User: The target is an RNA-binding protein from unclassified Bacteroidota, possibly a single domain of it.

Target sequence: MSDELKLKLLLKMMFREMSLDRRFQETKVYGIWESTVGEAVAKRTQNLRVQNGTLYVSVDSSVLRSELQYAKYRLIRLLNSKMRSDAIKDIVFH

Starting nanobody, numbered sequentially: DVQLQASGGGSVQAGGSLRLSCVASQNLDDFASVGWYRQVPGSQRERVALIEFVVISYAGSVEGRFTISRDNAKNSIYLQMNNLKPEDSAVYYCRAELFSAYWGQGTQVTVSS

Folding the sequences together gives this model.
Amino acid sequence: MSDELKLKLLLKMMFREMSLDRRFQETKVYGIWESTVGEAVAKRTQNLRVQNGTLYVSVDSSVLRSELQYAKYRLIRLLNSKMRSDAIKDIVFH
Amino acid sequence: DVQLQASGGGSVQAGGSLRLSCVASQNLDDFASVGWYRQVPGSQRERVALIEFVVISYAGSVEGRFTISRDNAKNSIYLQMNNLKPEDSAVYYCRAELFSAYWGQGTQVTVSS
Repeated sequence: MSDELKLKLLLKMMFREMSLDRRFQETKVYGIWESTVGEAVAKRTQNLRVQNGTLYVSVDSSVLRSELQYAKYRLIRLLNSKMRSDAIKDIVFH
Repeated sequence: DVQLQASGGGSVQAGGSLRLSCVASQNLDDFASVGWYRQVPGSQRERVALIEFVVISYAGSVEGRFTISRDNAKNSIYLQMNNLKPEDSAVYYCRAELFSAYWGQGTQVTVSS
């Protein structure tokens, strides 16, 4: 196996490991959602999914959705603070 | 380290009012929840009023009589207590939580018949 091929393989393994770590950090949000937003919000959360640093949240109350949207950047700060990371870049409510 | 300083307790007759204050050493928006608990000797601390993110909740025994509020500019949480009953006598603690719960020093509320 050539030295060029060995280096290419090592770099590929490093990038894969970095990508897996990023995905792991993002998924921490599922474990801390209720402790961040409280039981009342968590019970009205129909779906919660993260992809590429964006958290997608479905809530079954239009009033609550509006309140959450108004407080979006505070929510991002709280989630990231609790996860000790900056994995969440944005939140989309629907 | 988060510091919470509670004040405003005292003695009042039943039907009276008191307003509790709690000053935090940092911005209240840094916490997932802030609020008030109370404790009678020999019992566990019980929730009185809580602000969890954007939702306010009360213990059933105080709903309609107590009102929690906050003033971010003053890093302060308030509990307005109206129509006080002897059963409301307790040490009241303010609480703020993100990772861990931080507690203020208690303030005594005593309601006499």

Advisor: All structures and binding effects here are computed, not measured.

User: What does F53D+V55W+L98D do to the nanobody?

Advisor: In CDR2, F53 rests against the target's V37, L68, A71, R74, L75 and L78, and V55 against A40. L98 in CDR3 contacts the target's K82. The mutant is expected to reduce affinity sharply, and no reliable pose emerges. Putting a charge into F53's largely nonpolar site may be costly, though any of the mutations could contribute.

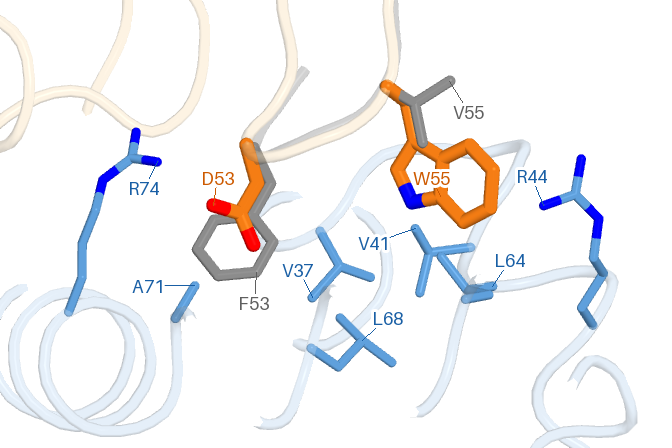
F53D and V55W overlaid on the earlier pose near target V37, L68 and R74, with old side chains gray, new ones orange and target residues blue. These views use one predicted model apiece and draw its polar contacts as dashes; a bond that most other predictions lack is treated as absent in the text.

User: And F99G?

Advisor: F99 in CDR3 lies against the target's R84. Its removal is predicted to be neutral. Glycine only grazes K82, and the binder's L98 loses its backbone hydrogen bond to that lysine, so neither the ring nor that bond seems essential here.

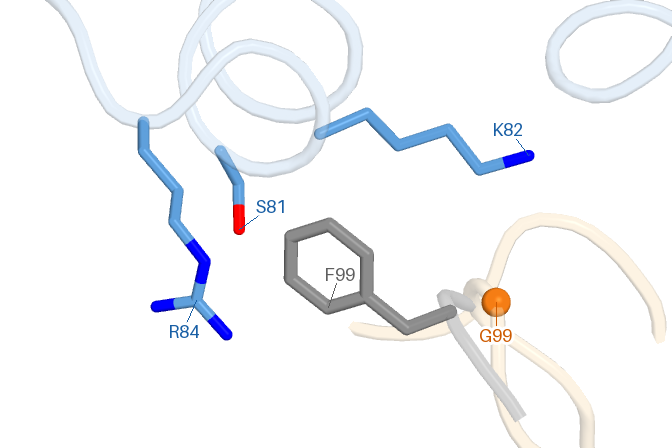
F99G beside target S81, K82 and R84.

User: What about D30N+L98I?

Advisor: D30 in CDR1 brushes the target's L78, while L98 packs against K82 and bonds to it through its backbone. Predicted affinity hardly changes. N30 skims R77 and L78, and I98 keeps the bond without the packing. Both swaps preserve size, which may explain the tolerance.

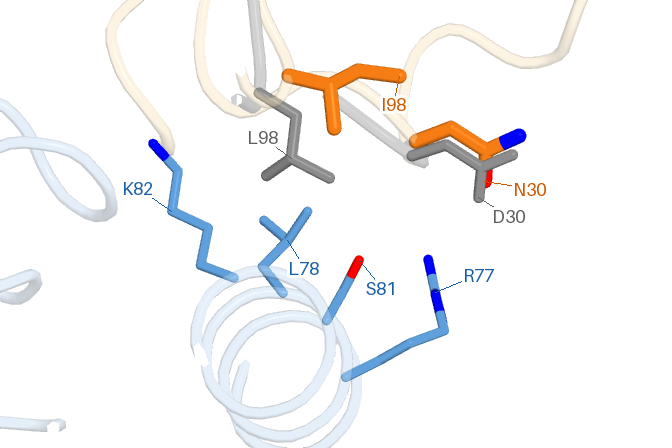
D30N and L98I with target R77, L78, S81 and K82.

User: How does D30S+F31R fare?

Advisor: Next to the lightly engaged D30, F31 makes a backbone hydrogen bond to the target's R74. This pair is predicted to be strongly deleterious, leaving no dependable pose. Trading an acid for a base near the target's R74 and R77 plausibly causes repulsion.

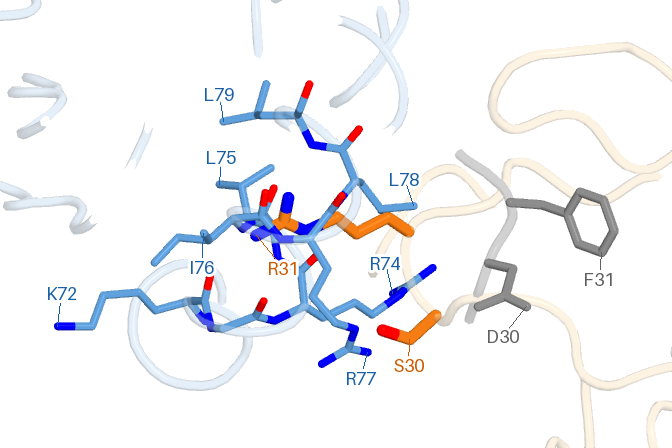
D30S and F31R overlaid on the earlier pose near target R74, R77 and L78.

User: What happens with L28P+D29G+F53L?

Advisor: In CDR1, L28 grazes the target's R74 and D29 forms a salt bridge with it, while F53 occupies the nonpolar patch. A large drop in affinity is expected, with no convincing complex. Glycine cannot make the salt bridge and proline may reshape the loop, so leucine at 53 cannot be judged separately.

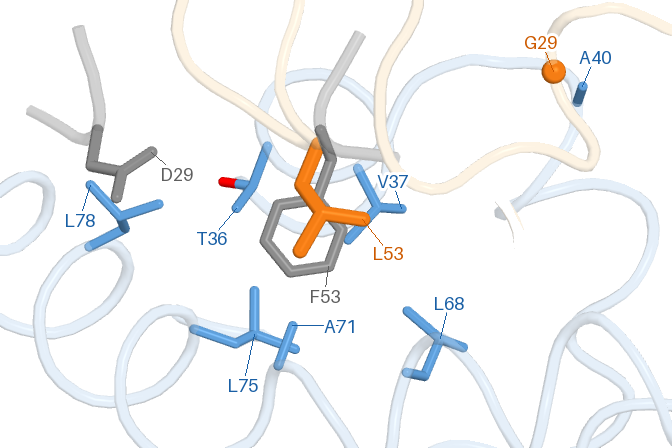
D29G and F53L with target V37, L68, L75 and L78.

User: And F53Y alone?

Advisor: F53 contacts the patch around the target's V37 and L75, and its backbone bonds to R74. Tyrosine is predicted to be highly deleterious, and the placement becomes uncertain. Its hydroxyl probably finds too little room or no polar partner there.

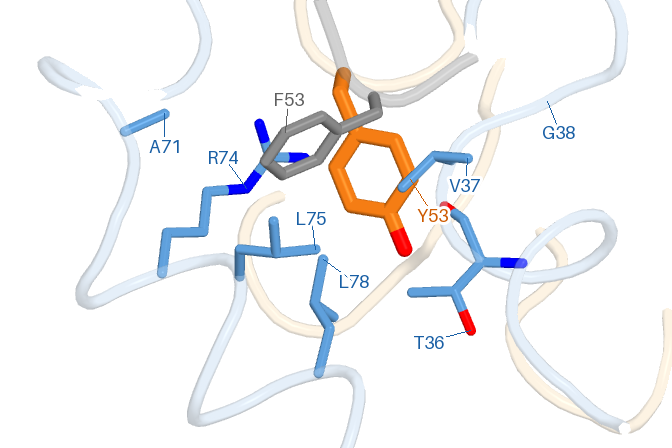
F53Y overlaid on the earlier pose near target V37, A71, R74 and L75.

User: What about F53I?

Advisor: This replaces the same ring on the same patch. It is expected to enhance affinity, making this mutant the current lead. I53 packs against the target's L75, and the binder's V54 now reaches L64, E67 and L68, while E52 eases away from G38. A smaller, branched hydrophobe may let CDR2 settle with its neighbor sharing the surface.

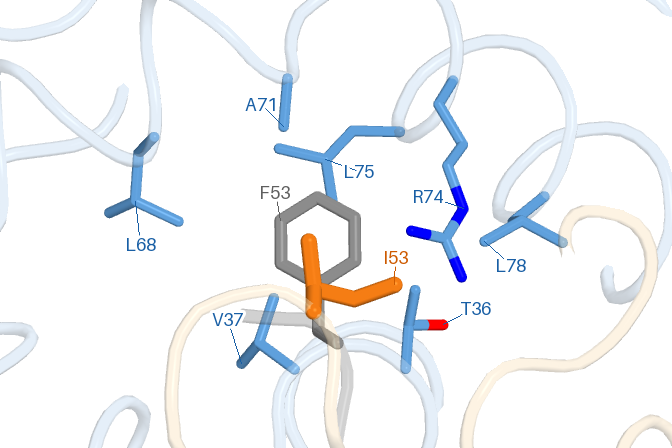
F53I among target V37, L68, A71, L75 and L78.

User: What does E52L do to that lead?

Advisor: E52 in CDR2 has only glancing contact with the target's V37, G38 and E39. Leucine is expected to reduce affinity greatly, and no trustworthy pose results. Such faint contacts do not explain the loss.

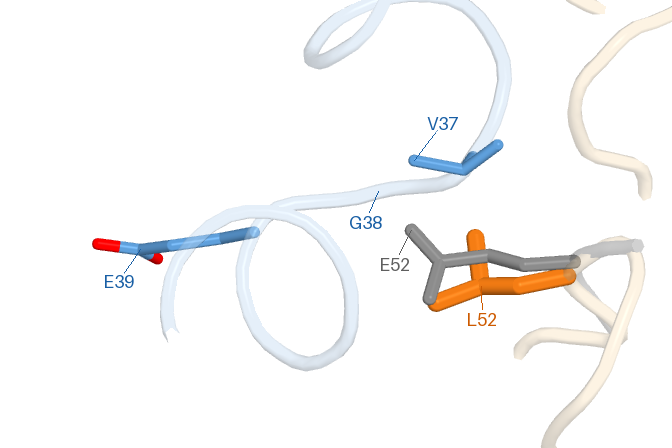
E52L overlaid on the earlier pose beside target V37, G38 and E39.

User: And D30G+F31W+V54W?

Advisor: In the current lead, D30 forms a salt bridge with the target's R77, F31 bonds to R74, and V54 sits against L64, E67 and L68. The prediction is strongly deleterious, without a credible pose. The missing acid, crowding by either tryptophan, or both could be responsible.

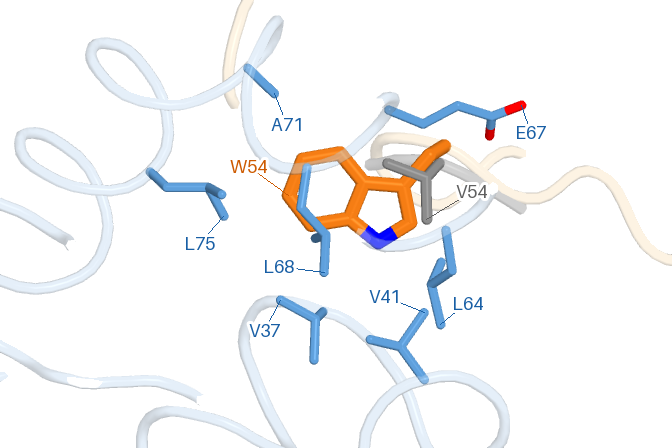
V54W overlaid on the earlier pose near target L64, E67 and L68.

User: How about E52W+F99I?

Advisor: E52 skims the target's V37 to E39, and F99 now lies against S81 and K82. The pair is predicted to be beneficial and joins F53I in the current lead. W52 covers T36, V37 and G38, and I99 packs against K82. The binder's I53 gains T36 and L78, and V55 gains V41, though V54 loses L64. Broader packing may account for the gain, but neither mutation is isolated.

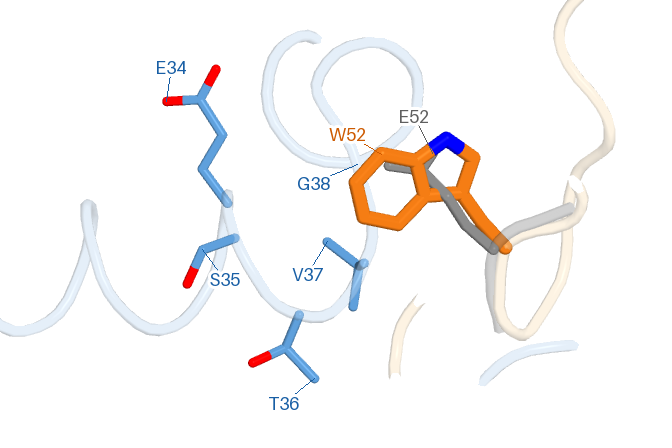
E52W beside target T36, V37 and G38, with the old binder overlaid on the new pose.

User: What comes of S33R+W52E+L98H?

Advisor: S33 in CDR1 has no consistent target contact, W52 covers the target's T36 to G38, and L98 contacts L78 and K82. Affinity is expected to rise, so this becomes the current lead, with glutamate restored at 52.

R33 hydrogen-bonds to the backbone of the target's S35. H98 keeps leucine's contacts and adds hydrogen bonds to S81 and the L78 backbone. E52 only brushes V37 and G38, while I53 loses packing on R74 and V55 on V41. The new polar bonds plausibly outweigh the lost packing, though the credit cannot be divided.

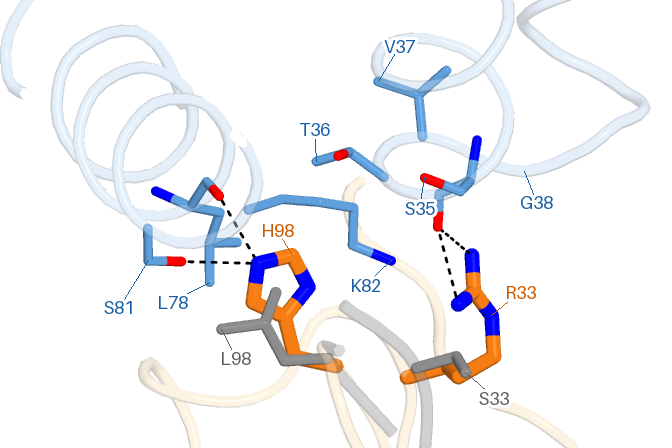
S33R and L98H with target S35, L78, S81 and K82.

User: And E52F+I99A?

Advisor: E52 grazes the target's V37 and G38, and I99 leans on K82. This mutant is predicted to be severely deleterious, yielding no reliable complex. The contacts leave the cause unclear, since earlier designs accommodate tryptophan at 52 and glycine at 99.

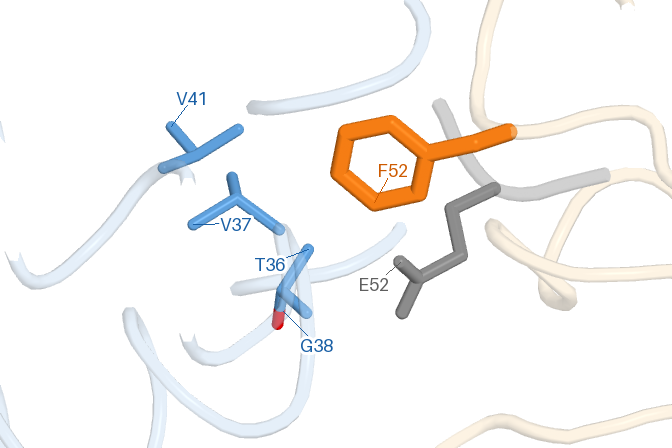
E52F near target T36, V37, G38 and V41.

User: What does H98G do?

Advisor: H98 packs against the target's L78 and K82, with hydrogen bonds to both and to S81. Glycine is expected to reduce affinity substantially. Only the backbone bond to K82 survives, and the binder's I99 also loses its hold on that residue. The side chain therefore appears to help seat CDR3.

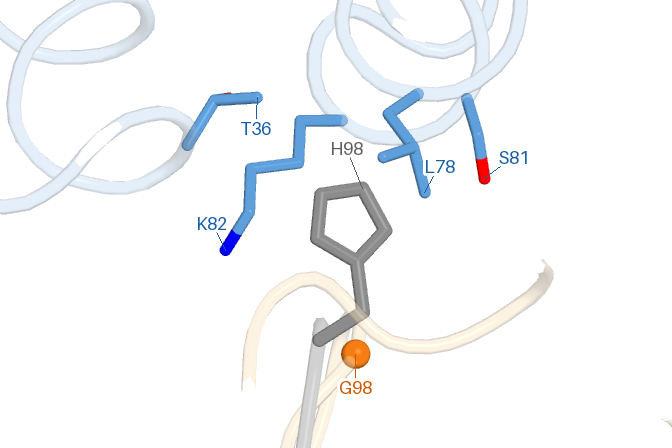
H98G with target L78, S81 and K82.

User: What about D29S?

Advisor: D29 engages the target's R74 through a salt bridge, packing and a backbone hydrogen bond. The mutation is predicted to be strongly deleterious. Serine merely brushes R74 and R77. Elsewhere, the binder's F31 loses its bond to R74, V54 leaves L68, and H98 loses its bond to L78. The charge pair seems to position the wider interface.

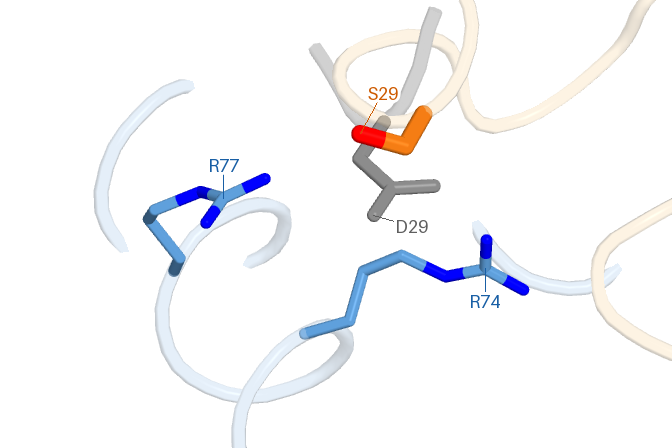
D29S beside target R74 and R77.

User: And F31E?

Advisor: F31 bonds to the target's R74 through its backbone. With glutamate, expected affinity falls steeply and no dependable pose remains. Any backbone could in principle make that bond, so the contacts do not explain this. The ring may support the shape of CDR1.

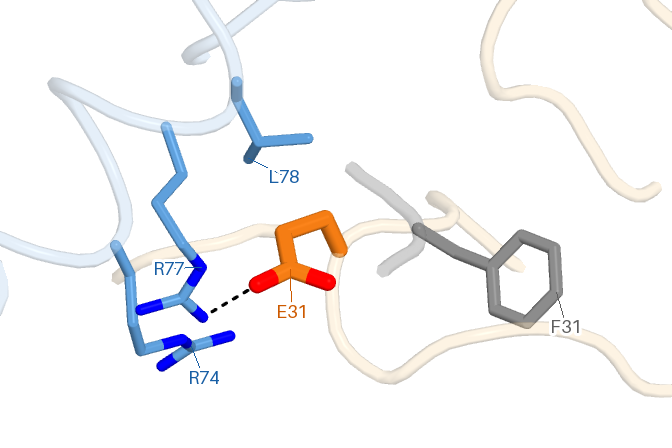
F31E near target R74, R77 and L78.

User: How does D29K+E52I+I53W fare?

Advisor: D29 pairs with the target's R74, E52 skims V37 and G38, and I53 rests on L75. The combination is predicted to be highly deleterious, with no convincing pose. Lysine probably repels R74 and tryptophan may crowd the patch, but their effects cannot be separated from E52I.

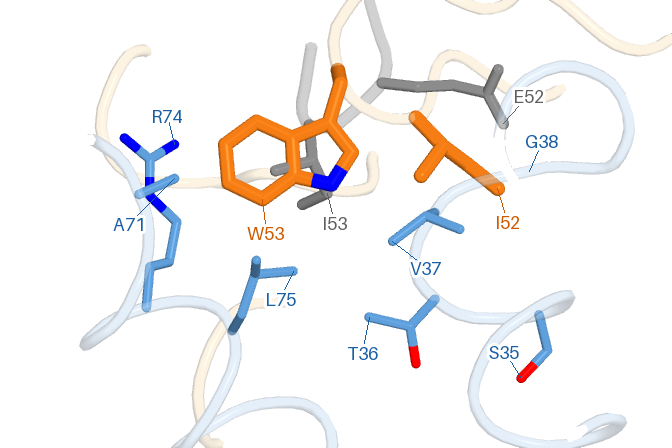
E52I and I53W with target V37, G38, R74 and L75.

User: Which design is best overall, and what does this target want?

Advisor: The best carries S33R+F53I+L98H+F99I. It has a confidently modelled interface and is expected to bind far better than the starting nanobody.

Final sequence: DVQLQASGGGSVQAGGSLRLSCVASQNLDDFARVGWYRQVPGSQRERVALIEIVVISYAGSVEGRFTISRDNAKNSIYLQMNNLKPEDSAVYYCRAEHISAYWGQGTQVTVSS

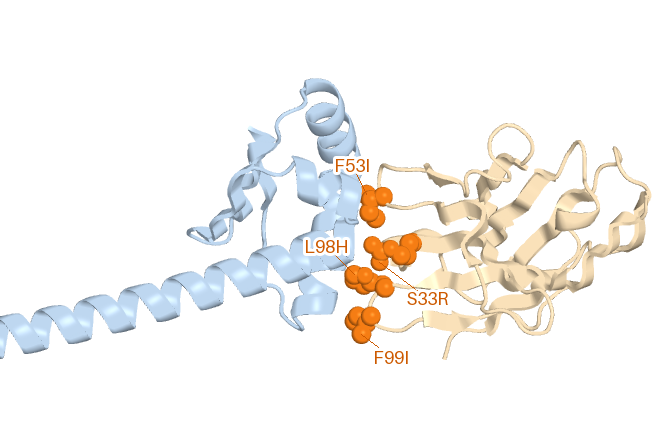
The final complex, with the target pale blue, the binder pale orange and side chains that differ from the start as orange spheres.

The predictions favor acidic CDR1 residues facing the target's arginines: above all D29 against R74, with D30 against R77 less firmly supported. They favor keeping F31, since every mutant altering it fares much worse. In CDR2, they prefer compact hydrophobes, with I53 on the target's L75 and V54 on E67 and L68. In CDR3, they favor a residue at 98 that both packs and hydrogen-bonds, as histidine does along the target's L78, S81 and K82. R33, reaching the target's S35 backbone, and I99, against K82, accompany predicted gains but are never tested alone.

The predictions argue against removing the charge at binder position 29, tyrosine at 53, glutamate at 31 and glycine at 98. Combinations that add positive charge near the target's R74 or tryptophan at binder positions 53 or 54 also fare poorly. Position 52 follows no simple rule: glutamate and tryptophan both appear in leads, while leucine is predicted to be strongly deleterious.